The starting design was a 121-residue nanobody (VHH) modelled against a mostly helical surface of the TnpV protein from Actinomycetes.

Target sequence: MEGMTMNQFGADAEKHWKGIRAEEYALIEDPTRYFTELGERIAAEIERRTNEQERQQKAGQSEDFMANLAGLNNVAMTVRDDVMREMAFTEPGTTM

Starting nanobody: QVQLVETGGGLVQPGGSLRLSCTASGFNGVVLSEHWVRQAPGKGLEWLSSINVYSGSTSYADSVKGRFTISRDNAKNTLYLQMNSLQPDDTAVYFCARQAFDSSGLIHIYWGQGTQVTVSS

Predicted complex (target, then binder):
């Protein structure tokens, strides 16, 4: 029965909606479920895009351990920012 | 609670093989990469191998190339190190490490507690 705990991406999205789109937030029937599921979709998209961008940019293929960590960090942080902007901070208006 | 747990260490004769496992639990963010590192008695940390969780690309330190193989089972959330042709100077505590998003949305390196490998005749 215990399914999901809200991840940080869902929590950040909920905080944004509570603060900036309070009227739209109030229309959500089950906000905890809504943002838990959104957080999971965001995490999946971050993983998917990081995989693609890392392959295209060949990040993490250096023989230098610290450079590989830094390269993957840069790709993943950029992807995270893009996905959060697109999926959490947009106004899809939506069928809530 | 975020946790990495290594298993599979032990005593082995020179020339022998061991497979180490590292099982992760309590992670709620995107995982980027995983690593094996060891510490021999009286020495500092030595990086051995890395795998990018995204691409599956692997890298190895020169000291273990051809003898050690890193791999991952995503379904079990488990990292492996197959160690062949072990010699006495491979004796060390072996740690796994994970690069992943933390609960604040930043990227962090997490470490396990380590497992002892002893190669002795």
């Amino acid at each position: 029965m215990e399914g999901m705990t809200m991840n940080q991406f869902g929590a950040d999205a909920e905080k944004h909606w509570k603060g900036i789109r309070a009227e739209e937030y109030a229309l959500i029937e089950d906000p905890t479920r809504y943002f838990t599921e959104l957080g999971e979709r965001i995490a999946a998209e971050i993983e998917r895009r990081t995989n693609e961008q890392e392959r295209q940019q060949k990040a993490g293929q250096s023989e230098d351990f610290m450079a590989n960590l830094a390269g993957l960090n840069n790709v993943a942080m950029t992807v995270r920012d893009d996905v959060m902007r697109e999926m959490a901070f947009t106004e899809p208006g939506t069928t809530m | 609670q975020v946790q990495l747990v290594e298993t599979g260490g032990g005593l082995v004769q020179p020339g022998g093989s061991l497979r180490l496992s590292c099982t992760a639990s309590g992670f709620n963010g995107v995982v980027l990469s995983e690593h094996w590192v060891r510490q021999a008695p009286g020495k500092g940390l030595e990086w051995l191998s890395s795998i990018n969780v995204y691409s599956g690309s692997t890298s190895y330190a020169d000291s273990v190339k051809g003898r050690f193989t890193i791999s991952r089972d995503n379904a079990k959330n488990t990292l492996y190190l197959q160690m062949n042709s072990l010699q006495p100077d491979d004796t060390a505590v072996y740690f796994c490490a994970r690069q992943a998003f933390d609960s604040s949305g930043l990227i962090h390196i997490y470490w396990g507690q380590g497992t002892q490998v002893t190669v002795s005749s």

Numbering runs sequentially along each chain, without an antibody scheme. The binder's His35, Trp47, Gln99 and Ile109 gathered around target Phe65 and Leu69. In CDR3, Phe101 lay against target Ile46, Ala76 and Arg80, and Ile107 against Asn73 and Met77, while CDR1 and CDR2 reached target Glu47 and Asn51, respectively. However plausible, all structures and binding effects here were computed, not measured.

## Trial 1: H35Q

H35Q scored below the starting design. The CDR1 histidine had rested against target Phe65 and Leu69, which a flexible, polar amide may suit less well. The variant could not be placed reliably, so its contacts were unknown.

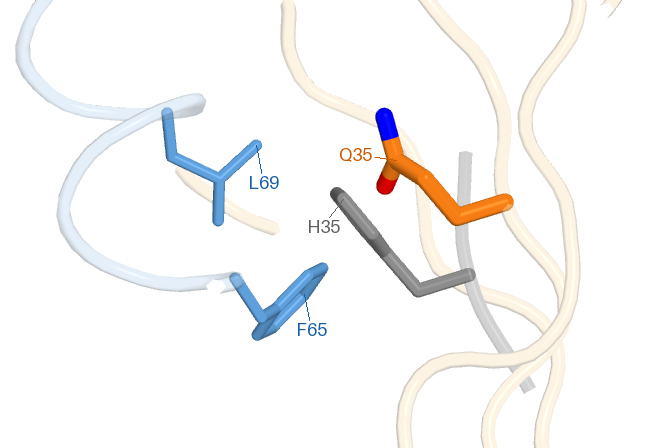
H35Q is shown by target Phe65 and Leu69, with the old side chain gray, the new one orange and target residues blue. The close-ups each come from a single predicted structure, whose polar contacts are dashed; only those that persist from model to model count as bonds in the text.

## Trial 2: N28T/G105W

Predicted affinity decreased with N28T/G105W. In CDR1, Asn28 had only grazed target Thr5, while the backbone of CDR3's Gly105 had hydrogen-bonded to target Arg80. Tryptophan may have crowded that spot, but no dependable binding mode emerged and neither swap was tested alone.

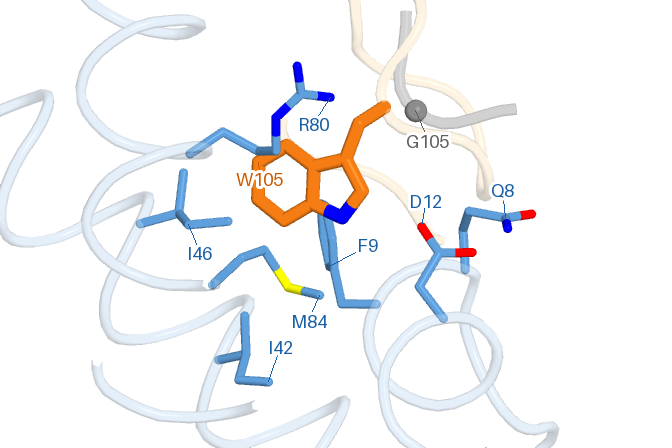
G105W is overlaid on the earlier design's pose, near target Phe9, Ile46 and Arg80.

## Trial 3: Q99F

Q99F scored below the start, which remained the running best. Gln99 in CDR3 had touched target Leu69 and hydrogen-bonded to its backbone. A phenyl ring cannot make that bond, a possible explanation, though the variant's placement was too uncertain to confirm it.

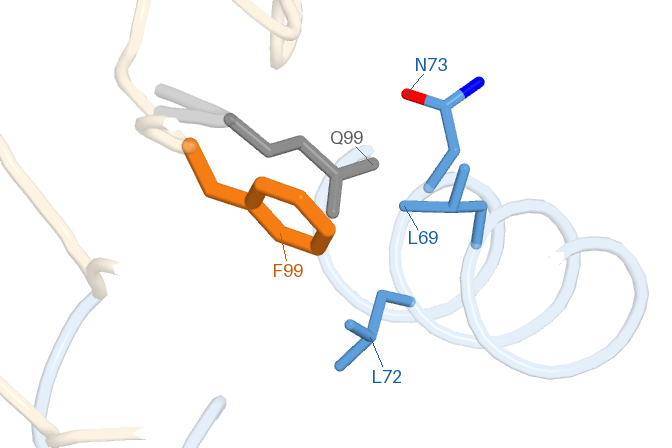
Q99F is shown with target Leu69, Leu72 and Asn73.

## Trial 4: I107M

With I107M, predicted affinity increased greatly, and the swap was carried forward. Methionine kept this CDR3 position's contacts with target Asn73 and Met77, added Ala76, and formed a backbone hydrogen bond to Asn73. Its unbranched chain may fit more easily along that helix.

The whole pose also shifted. Binder Val30 left target Glu47 for Asn7 and Gln8, binder Leu32 left target Leu72, and binder Gln99 lost its bond to target Leu69. The gain therefore need not have been purely local.

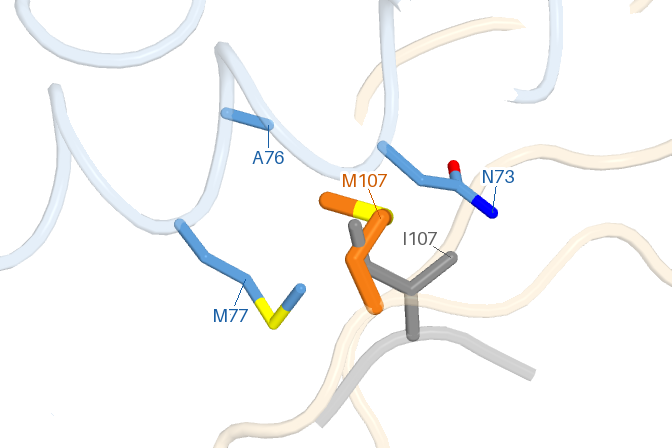
I107M appears beside target Asn73, Ala76 and Met77.

## Trial 5: S103K/L106D

S103K/L106D scored level with the running best and was dropped. Before and after, these CDR3 positions only brushed the target, 103 at Gln8 and 106 at Met77 and Arg80. The aspartate formed no salt bridge with that arginine, and binder Met107 lost its backbone bond at no evident cost.

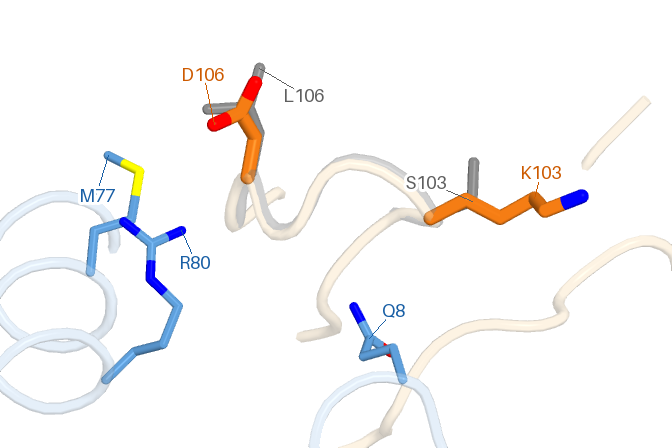
S103K/L106D is drawn with target Gln8, Met77 and Arg80.

## Trial 6: S33R/N52G

S33R/N52G scored above the running best and replaced it. In CDR1, Ser33 had lacked a steady partner, whereas arginine formed a salt bridge with target Glu54. In CDR2, glycine gave up Asn52's hydrogen bond to target Asn51 and most of its contact with Glu47. Binder Val30 also let go of target Gln8, and binder Met107 lost its backbone bond. The new charge pair plausibly outweighed these losses, although neither swap was isolated.

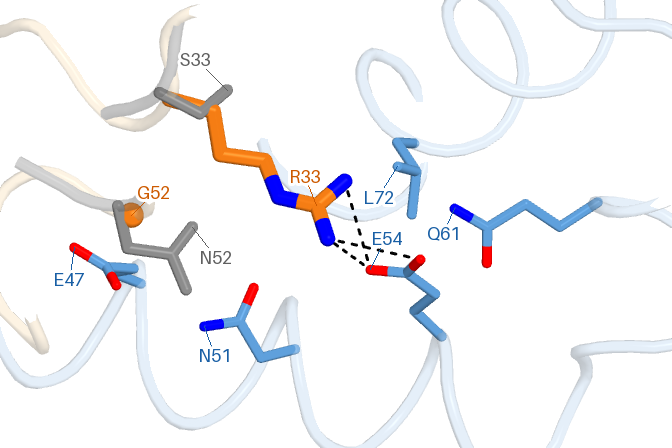
S33R/N52G is shown among target Glu47, Asn51 and Glu54.

## Trial 7: I109L

I109L left predicted affinity about the same and was not kept. This CDR3 position held on to target Leu69 but lost Asn73, suggesting that the latter contact mattered little.

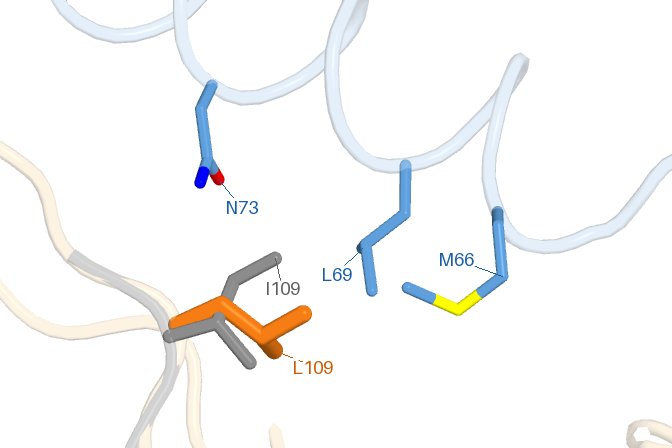
I109L is pictured with target Met66, Leu69 and Asn73.

## Trial 8: S103Y

S103Y roughly tied with the running best, so serine stayed. Like serine, tyrosine merely skimmed target Gln8, and its ring found no further surface to cover.

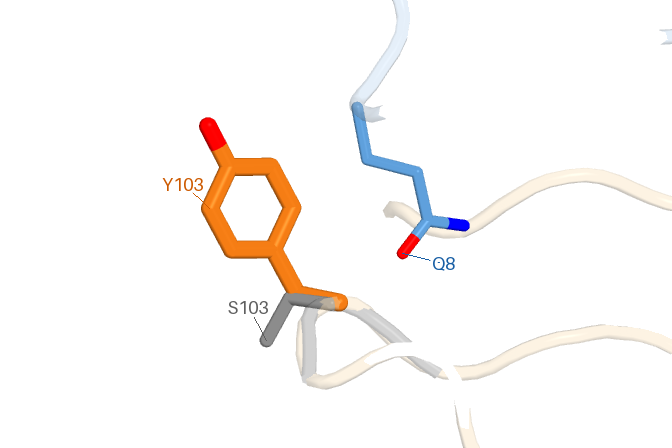
S103Y is shown next to target Gln8.

## Trial 9: Q99H/M107L

Predicted affinity held steady with Q99H/M107L, and neither swap was retained. Binder Gln99 by now hydrogen-bonded to target Asn73; histidine preserved that bond and added contacts with target Leu69 and Leu72. Leucine at 107 kept target Asn73 but lost Ala76 and Met77, and binder Phe101 also lost target Ala76. Gains and losses may have cancelled.

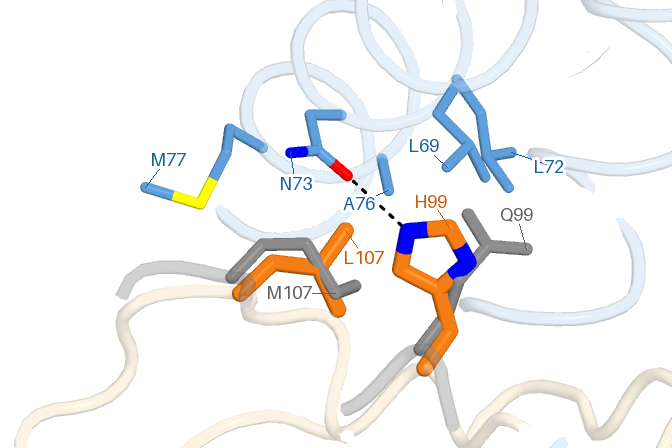
Q99H/M107L appears with target Leu69, Leu72, Asn73, Ala76 and Met77.

## Trial 10: H35L

H35L scored on a par with the running best and was set aside. Binder His35 had no consistent contact at this stage, and leucine reached target Phe65. The contrast with glutamine could reflect leucine's hydrophobicity or the changed pose.

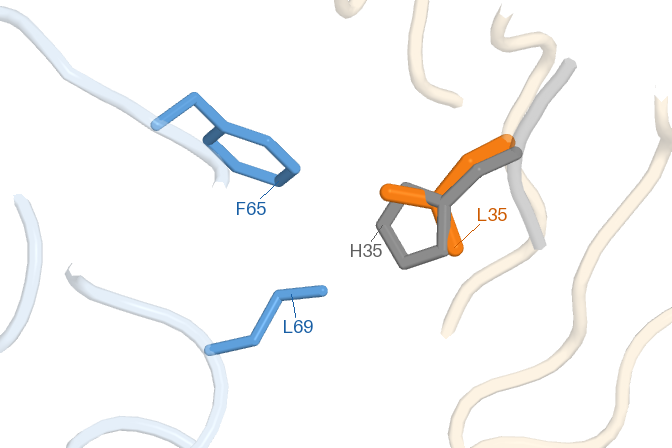
H35L is drawn beside target Phe65 and Leu69.

## Trial 11: L32G

L32G decreased predicted affinity, so leucine stayed. This CDR1 side chain had leaned on target Ile46 and Glu47, whereas glycine hardly reached Glu47. Binder Val30 lost target Asn7 and Phe9, and binder Phe101 lost target Ile46. New contacts, including backbone bonds to target Gln8, apparently did not compensate. Removing the side chain may have loosened the neighbouring packing.

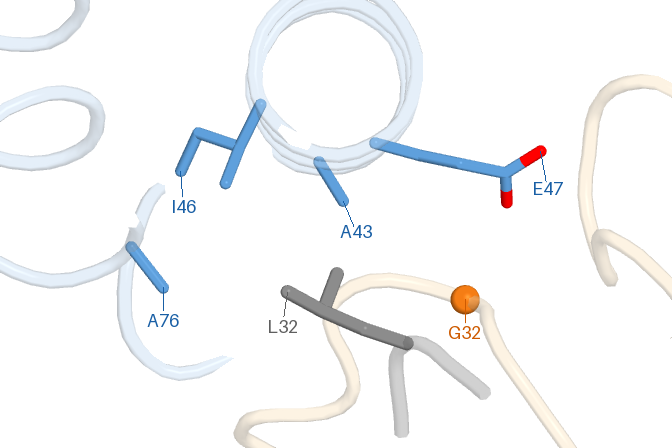
L32G is shown with target Ala43, Ile46, Glu47 and Ala76.

## Trial 12: M107P/H108V

M107P/H108V made no appreciable difference to predicted affinity and was dropped. Proline retained target Asn73 and Met77 but not Ala76, and binder position 108 stayed at the fringe of target Asn73. Binder Gln99 lost its hydrogen bond. Methionine thus seemed replaceable in this background, despite its earlier gain.

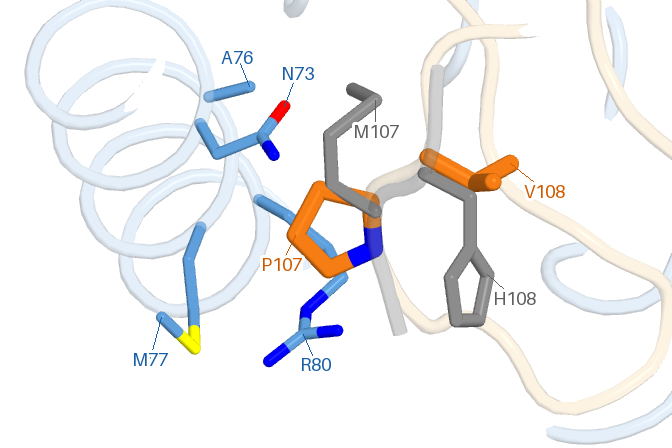
M107P/H108V is pictured near target Asn73, Ala76, Met77 and Arg80.

## Trial 13: L32F

The L32F variant scored about even with the running best, which stood. Phenylalanine kept target Ile46 and Glu47 and added Thr50, while binder Val53 lost a backbone bond to target Glu47. There appeared to be room for extra bulk, but no net reward.

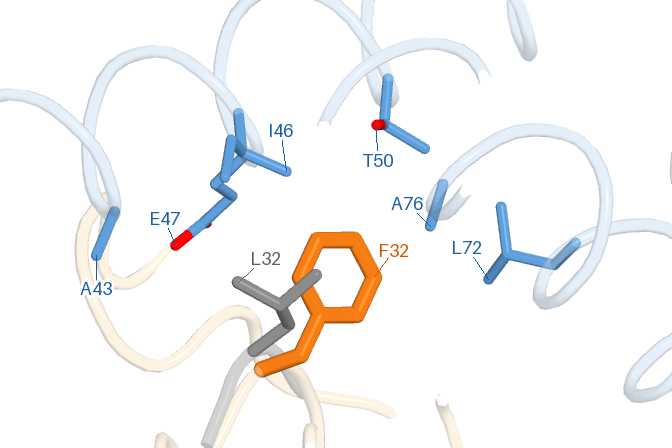
L32F appears with target Ile46, Glu47 and Thr50.

## Trial 14: S103K

On its own, S103K left predicted affinity essentially unchanged and was not adopted. Lysine, like serine and tyrosine, made only glancing contact with target Gln8, as expected at an interface's edge.

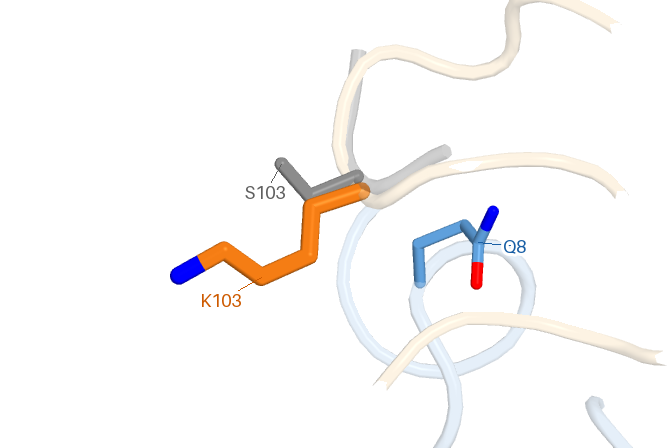
S103K is drawn next to target Gln8.

## Trial 15: I109Y

I109Y scored much like the running best, and isoleucine remained. Tyrosine kept target Leu69 and Asn73 and extended to Phe65, while binder Met107 regained its backbone bond. The contacts did not explain why these additions brought no benefit.

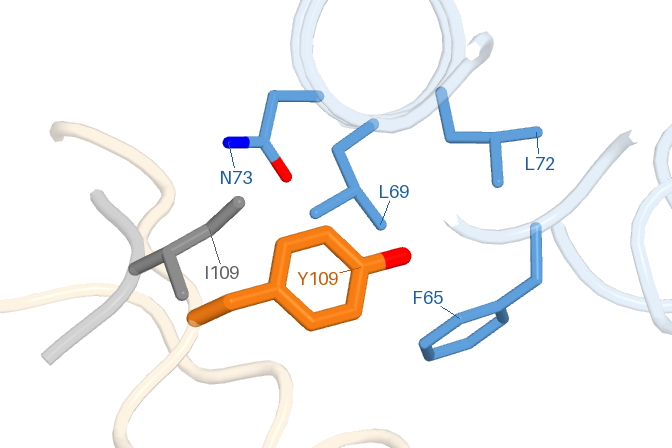
I109Y is shown among target Phe65, Leu69, Leu72 and Asn73.

## Trial 16: L32H/F101L

L32H/F101L scored far below the running best and was discarded. Binder Phe101 had spanned target Phe9, Ile46, Ala76, Met77 and Arg80, but leucine reached only Phe9. Histidine at 32 kept target Ile46 and Glu47 and added Thr50, just as the tolerated phenylalanine had. That points toward the lost ring at 101, although a cost from placing polar histidine against target Ile46 could not be excluded.

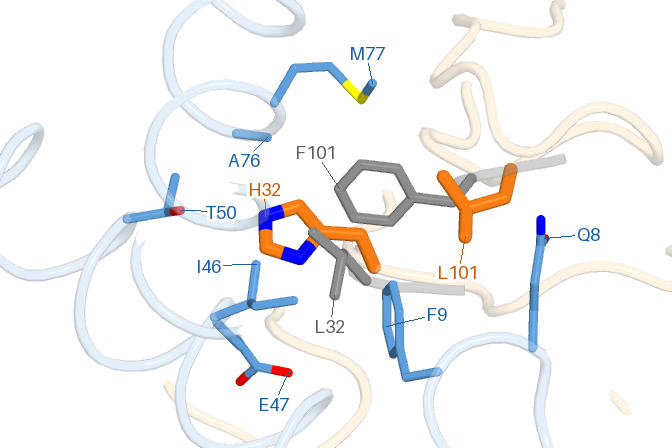
L32H/F101L is drawn with target Phe9, Ile46, Glu47, Thr50, Ala76 and Met77.

## Trial 17: G52A

Predicted affinity increased with G52A, making it the running best. Alanine settled against target Glu47, which glycine had scarcely touched, although binder Leu32 lost target Ile46. The methyl group may have filled a small gap or steadied CDR2.

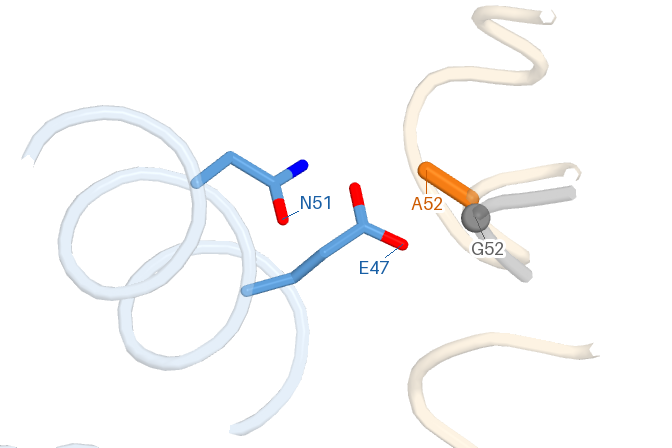
G52A is shown beside target Glu47 and Asn51.

## The final design and the target's preferences

The overall best carried S33R/N52A/I107M and scored far above the start, with a confidently predicted interface.

Final nanobody: QVQLVETGGGLVQPGGSLRLSCTASGFNGVVLREHWVRQAPGKGLEWLSSIAVYSGSTSYADSVKGRFTISRDNAKNTLYLQMNSLQPDDTAVYFCARQAFDSSGLMHIYWGQGTQVTVSS

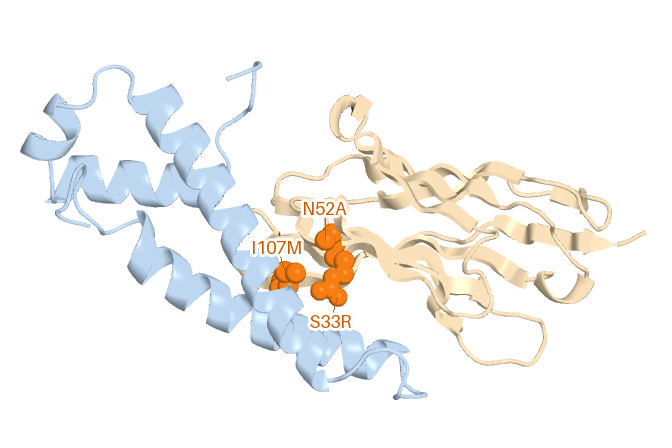
The final complex shows the target in pale blue and the binder in pale orange, with side chains changed from the start as orange spheres.

The predictions favored a hydrophobic centre supplied by CDR3. That meant an aromatic Phe101 bridging target Phe9, Ile46 and the helix around Ala76, with Met107 along target Asn73, Ala76 and Met77. Methionine did much better than isoleucine, though leucine and proline were tolerated in later paired swaps. Framework Val37, Leu45, Trp47 and Trp111 covered the target's Phe65 and Met66, while binder His35, Gln99 and Ile109 met target Leu69.

On the target's acidic side, the favored combination was binder Arg33 paired with target Glu54 and a small residue at binder position 52, alanine ahead of glycine. The neighbouring Val53, Tyr54 and Ser55 of CDR2 offered backbone hydrogen bonds to target Glu47. Binder position 32 suited a sizeable hydrophobic side chain, either leucine or phenylalanine.

The predictions argued against L32G and especially L32H/F101L and, in the starting pose, against H35Q, Q99F and N28T/G105W. They showed no advantage for the swaps tried at the binder's peripheral positions 103, 106 and 108.